Substitutions in a nanobody against the protease Prp

The target is Prp, a ribosomal processing cysteine protease from Bacillota: MTSVQFISFAGRLIGFEAWDHTGYAPAGKDIVCAGVSTLVQTTVLGLEKLIGIKVTVNQEKKTGHFYCRIASNTEEEKQVQADFVLHLTYLGLQQIATEYKDYVRVSIKEVEKNEV

The binder is a 125-residue nanobody, which starts as: QVQLVETGGGLVQPGGSLRLSCTASGFTFKTSAMNWVRQAPGKGLEWLSGISAYLGITYYADSVKGRFTISRDNAKNTLYLQMNSLQPDDTAVYFCAKLNPIDYDEDFFPEFSIWGQGTQVTVSS

This is the structural model for those sequences.
Amino acid sequence: MTSVQFISFAGRLIGFEAWDHTGYAPAGKDIVCAGVSTLVQTTVLGLEKLIGIKVTVNQEKKTGHFYCRIASNTEEEKQVQADFVLHLTYLGLQQIATEYKDYVRVSIKEVEKNEV
Amino acid sequence: QVQLVETGGGLVQPGGSLRLSCTASGFTFKTSAMNWVRQAPGKGLEWLSGISAYLGITYYADSVKGRFTISRDNAKNTLYLQMNSLQPDDTAVYFCAKLNPIDYDEDFFPEFSIWGQGTQVTVSS
């Protein structure tokens, strides 16, 4: 089962992390894996090419691990646009998880405000 | 000029309910994540609840989950907090807040940039 966890900060999405394989079918025949991979890769393209945000991306294909987070000093307008794109990806992944509930799980982690 | 105005506070008996409102102006409300925080007498700020801009996804601190409900009306630029089953330790000044830009590369350290004047909620017999 692939898990995808979005990172929310006071209600704004700032990234996501994915891990494990769907286990729906063998590599090269797993349509569920293909759907998830397409959504997460397109998200990174949208952030980098359409919005122009610098993102931190880490990927390890052996574990199915994928990590994406938008850069800190990003302009607020671009952070708002990234929030829109990340919500679109969340919506698409939820749809896949509904159809393939044993193979994909989607969640959001609200990060607690640190005291200052 | 950005402005947030909270209303709807007051005195209520334990177990009672109140509905807070926050009217926003001077920024694009519908694309902003919005939050409620409170400050009890002699205590620091406590984050209570947040709501996302696009899908209206709601988040709650464990201390209020199941009792409080956040909502928004983008047509009225208004944020709401429905508070049920109020207890004396819910006594505080309640603020609505807009999120600051976030620094992710060095320090995961959020800060709200815009606060209202607050509305007093007092829960007492």

Numbering is sequential along each chain, not by an antibody scheme. The site centres on the target's F9 to R12, where two strands meet in a short loop. The nanobody's CDR3 covers this loop and reaches target S72 and E76. CDR2 lies against target D83, F84, H87 and Y90 on a helix, and I108 and E110 on a strand.

Every structure here is computed, and every gain, loss or lack of change is an estimate, not a measurement. Each trial makes one substitution in the incumbent, the best nanobody so far.

With Y59→K in CDR2, predicted affinity decreases sharply. The tyrosine lies against target S8, G11, I108 and E110, whereas the lysine variant cannot be placed reliably. Lysine could in principle pair with target E110, but a flexible charged chain is probably a poor replacement for the broad ring.

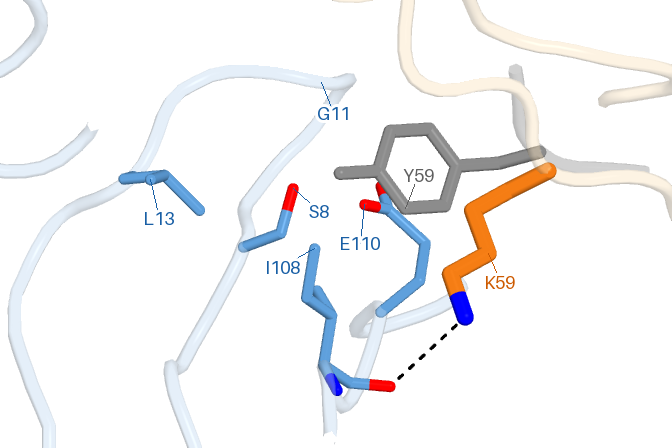
Y59→K, with the old side chain in gray, the new one in orange, and target S8, G11, L13, I108 and E110 in blue. Throughout, dashed lines are the polar contacts of just the one model drawn; some don't hold up in repeat predictions, and the text doesn't count them.

P110→G in CDR3 is predicted to be harmless, though no gain, and the incumbent stays. Proline rests on target F9, while glycine makes no lasting contact. Some contacts elsewhere lapse, but binder P101 reaches F9 and binder N100 hydrogen-bonds to target R12, which may compensate.

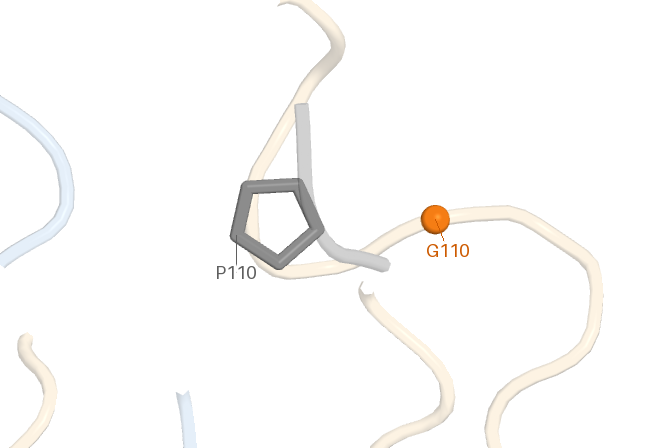
P110→G, with the old binder laid onto the new pose.

D103→T leaves predicted affinity about the same and is not kept. The aspartate hydrogen-bonds to target S72, which threonine only grazes, so that bond appears to contribute little.

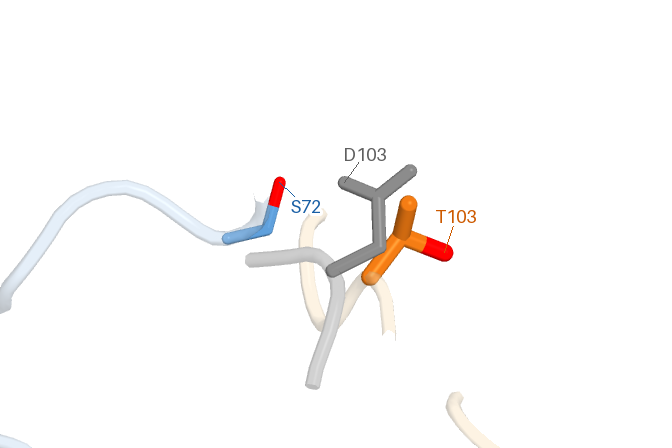
D103→T beside target S72.

Y59→W comes out far behind in the prediction. Tyrosine's fit between the target's loop and strands gives way to an uncertain binding mode. Since lysine also fares badly, the position seems to need tyrosine's particular shape or its hydroxyl, and an aromatic ring alone is not enough.

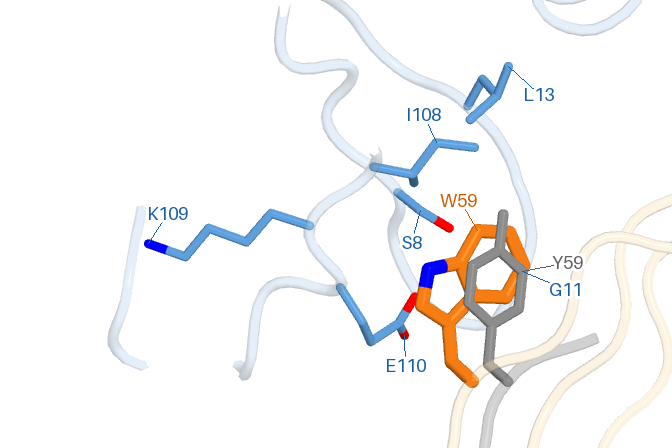
Y59→W with target S8, G11, L13, I108, K109 and E110.

After Y54→R, also in CDR2, the modelled interface deteriorates greatly. The tyrosine sits against target D83, F84 and H87 and hydrogen-bonds to the backbone of V80. The arginine variant has no dependable pose, which suggests that possible attraction to target D83 cannot replace this fit.

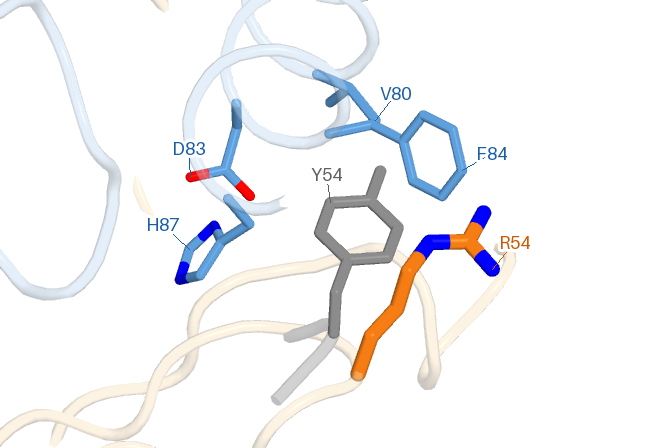
Y54→R with target V80, D83, F84 and H87.

Y54→K is far inferior by the score. Lysine removes the ring and hydroxyl that engage the target helix, and the complex is no longer modelled with confidence. Neither positively charged side chain seems to suit this partly aromatic patch.

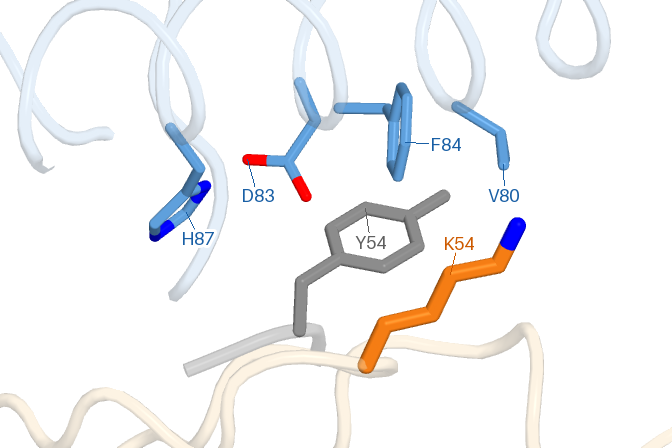
Y54→K beside target V80, D83, F84 and H87.

F112→Y in CDR3 comes out level in the prediction and is set aside. Phenylalanine touches target A10, while tyrosine finds no consistent partner. Elsewhere the binder loses some contact with target R12 and S72 and gains some with F9 and V116, apparently an even exchange.

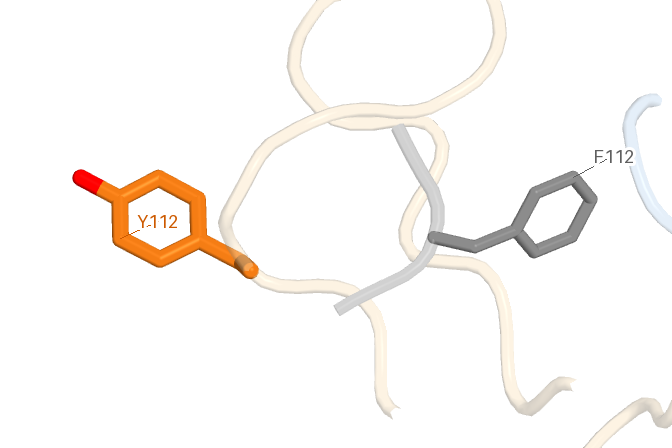
F112→Y, with the old binder superposed on the new pose.

L99→G is predicted to be very harmful. Leucine nestles against target A10 and R12, and without it the nanobody has no well-defined placement. Glycine probably leaves a gap over the central loop, and it may also loosen CDR3.

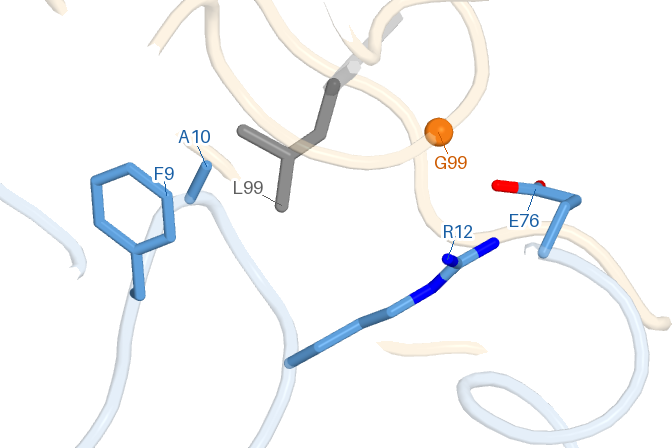
L99→G with target F9, A10, R12 and E76.

With Y54→L, predicted affinity decreases steeply. The variant yields no trustworthy contacts to compare with tyrosine's hold on the target helix. Leucine is hydrophobic but, like arginine and lysine, lacks an aromatic ring and a hydroxyl. These variants cannot tell which of the two matters more.

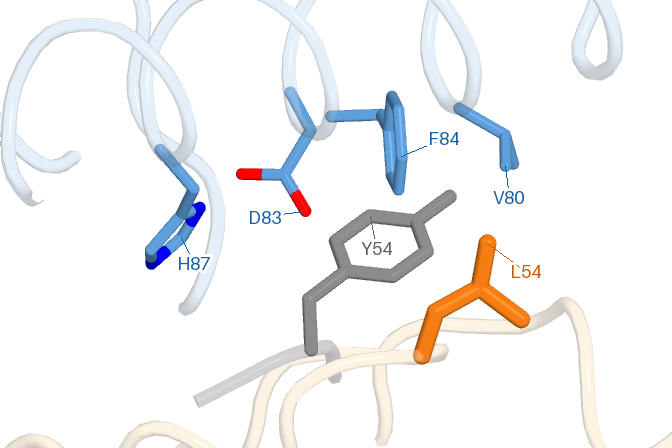
Y54→L next to target V80, D83, F84 and H87.

S52→N in CDR2 falls far behind in the prediction, so the starting design remains the incumbent. Serine only brushes target G11 and H87, yet the asparagine variant cannot be positioned with any certainty. There may be too little room for a larger side chain.

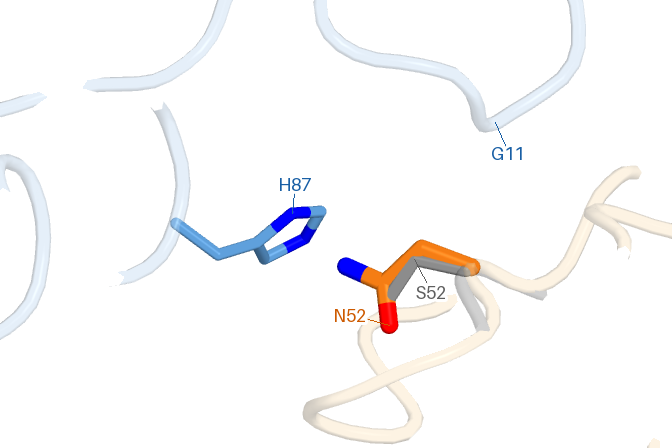
S52→N with target G11 and H87.

E111→N in CDR3 increases predicted affinity, and this variant becomes the incumbent. Neither residue holds a steady contact with the target in this comparison. However, binder I102 now lies against target R12, and binder Y104 hydrogen-bonds to the backbone of target I70. The benefit is plausibly indirect, with the neutral side chain letting CDR3 settle differently.

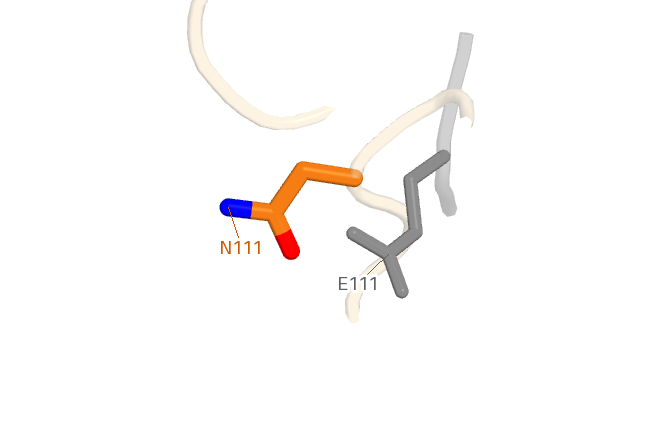
E111→N in the nanobody.

F109→Y leaves the modelled interface about as good as before and is not adopted. Phenylalanine skims target K113, while tyrosine rests on both K113 and N114. Binder I102 loses target R12 and binder D105 loses a hydrogen bond to target S72, which may cancel the added contact.

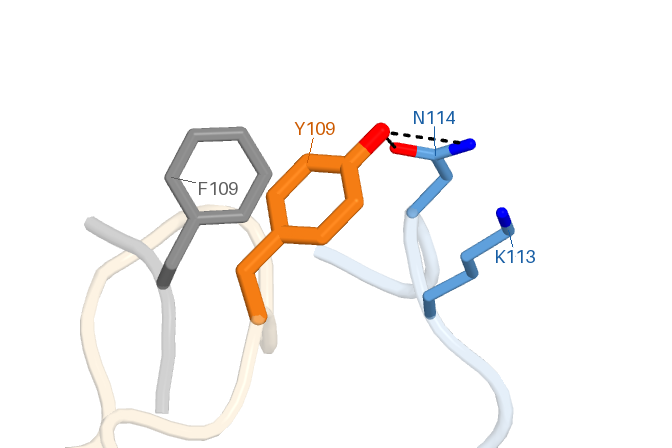
F109→Y with target K113 and N114.

L99→F is much inferior by the score. Where leucine meets target A10 and R12, phenylalanine meets F9 and A10 and bonds to R12 through its own backbone. Other contacts disappear, including those of binder Y54 with the target V80 backbone and binder I102 with target R12. The ring may be displacing its neighbours, and together with the glycine result this points to a medium-sized space.

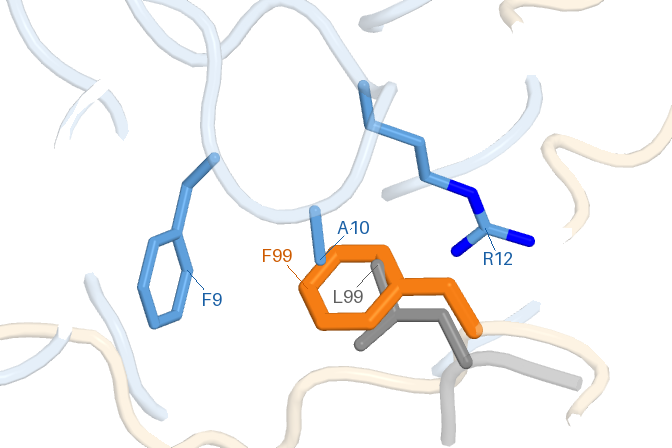
L99→F beside target F9, A10 and R12.

S52→N, now tried in the incumbent carrying N111, is predicted to be strongly harmful. Unlike serine, asparagine presses on target H87 and hydrogen-bonds to it. Meanwhile binder Y54 loses its bond to target V80, and binder I102 leaves target R12. The new hydrogen bond seems to come at the expense of the surrounding fit.

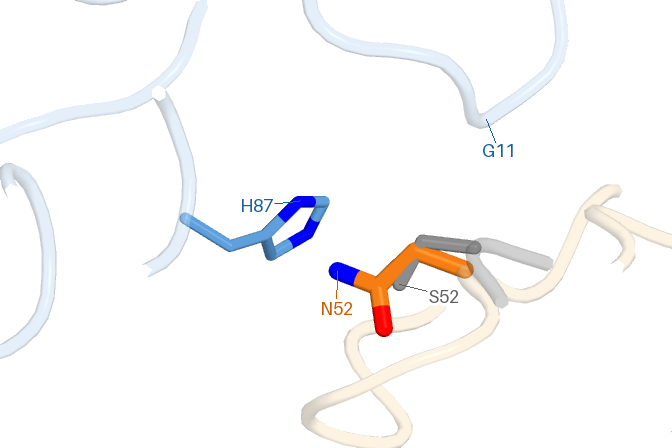
S52→N next to target G11 and H87.

With N100→G in CDR3, the modelled interface improves greatly, and the substitution joins N111 in the incumbent. Asparagine makes only glancing contact with target R12, whereas glycine's backbone hydrogen-bonds to it. In the nanobody's framework, L45 gains contact with target V116 and W47 with target K113, although some contacts lapse, including the bond from binder Y104 to target I70. Glycine permits backbone angles that other residues resist, which may let CDR3 approach the arginine more closely.

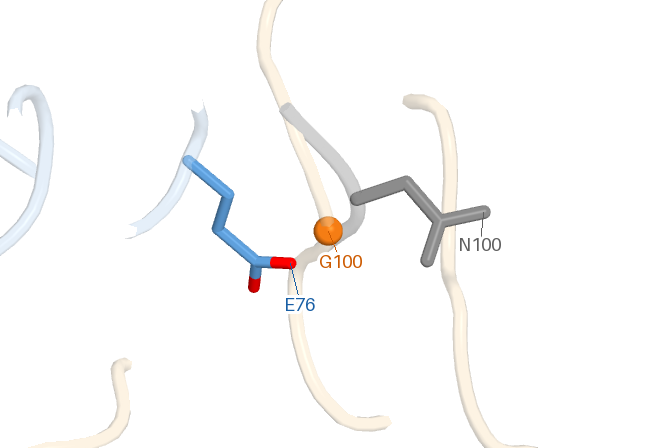
N100→G with target E76.

P110→S comes out ahead in the prediction and is carried forward. In the incumbent, proline touches target F9, A10 and K113, while serine has no persistent contact. Binder L99 now reaches target F9, and binder Y104 hydrogen-bonds to target I70 and S72, as contacts with target V116 are lost. Releasing proline's constraint may help CDR3 rearrange. Glycine here was neutral in the starting design, however, so the gain may depend on serine itself or on the substitutions made since.

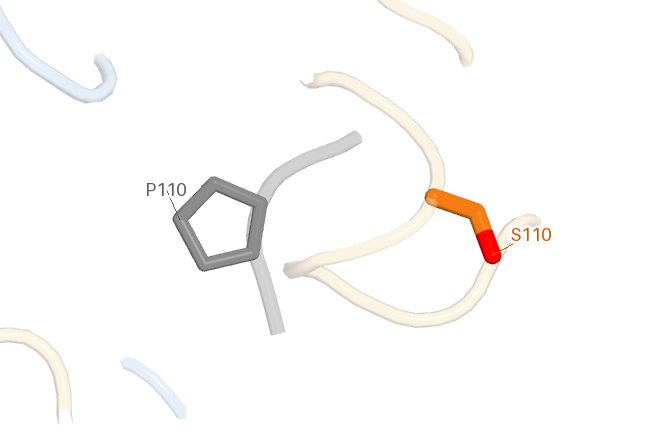
P110→S, with the old binder overlaid on the new pose.

F108→A makes no appreciable difference to predicted affinity, and the incumbent stands. Phenylalanine contacts target F9, A10 and K113, and alanine retains F9 and K113. New hydrogen bonds link binder W47 to target N114 and binder D103 to target S72, so the ring appears dispensable in this setting.

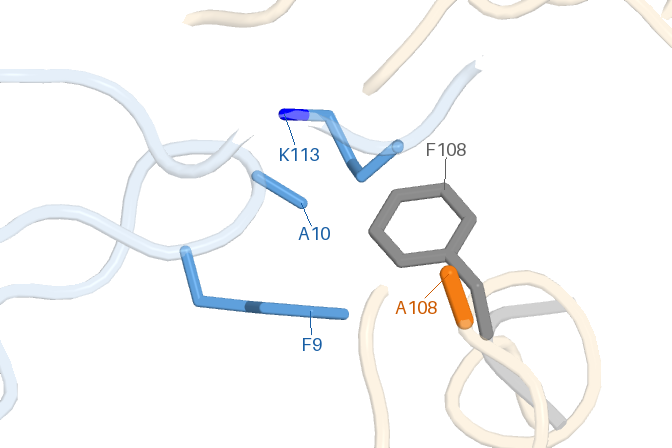
F108→A with target F9, A10 and K113.

The best design overall carries N100→G/P110→S/E111→N. It is far superior to the start by the score, and its interface is modelled with confidence. Its sequence is: QVQLVETGGGLVQPGGSLRLSCTASGFTFKTSAMNWVRQAPGKGLEWLSGISAYLGITYYADSVKGRFTISRDNAKNTLYLQMNSLQPDDTAVYFCAKLGPIDYDEDFFSNFSIWGQGTQVTVSS

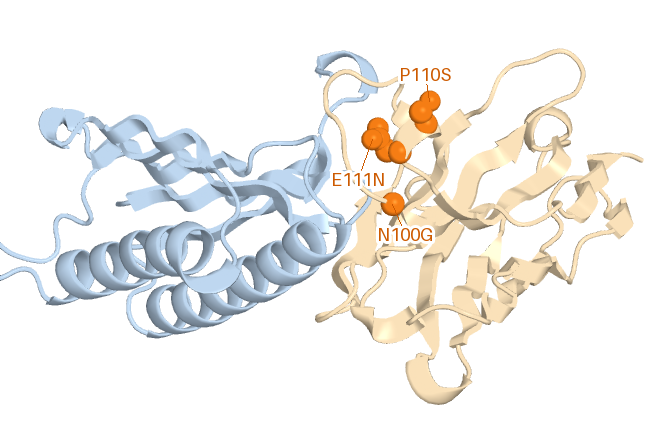
The final complex, with the target in pale blue, the binder in pale orange and the side chains that differ from the start as orange spheres.

Against this target, the predictions favor tyrosine at binder position 54, lying on the target helix and bonding to the V80 backbone, and tyrosine at 59, spanning target S8, G11, I108 and E110. Over the target's central loop they favor a medium-sized hydrophobic residue, leucine, at binder position 99, followed by a glycine at 100 whose backbone bonds to target R12. They also prefer a small serine at binder position 52, and the neutral polar serine and asparagine at 110 and 111, which probably act through the shape of CDR3.

Binder positions 103, 108, 109 and 112 each tolerate the one alternative tried. The changes the predictions disfavor are positive or aliphatic side chains at 54, lysine or tryptophan at 59, removing or enlarging the side chain at 99, and asparagine at 52, even where it offers a new hydrogen bond.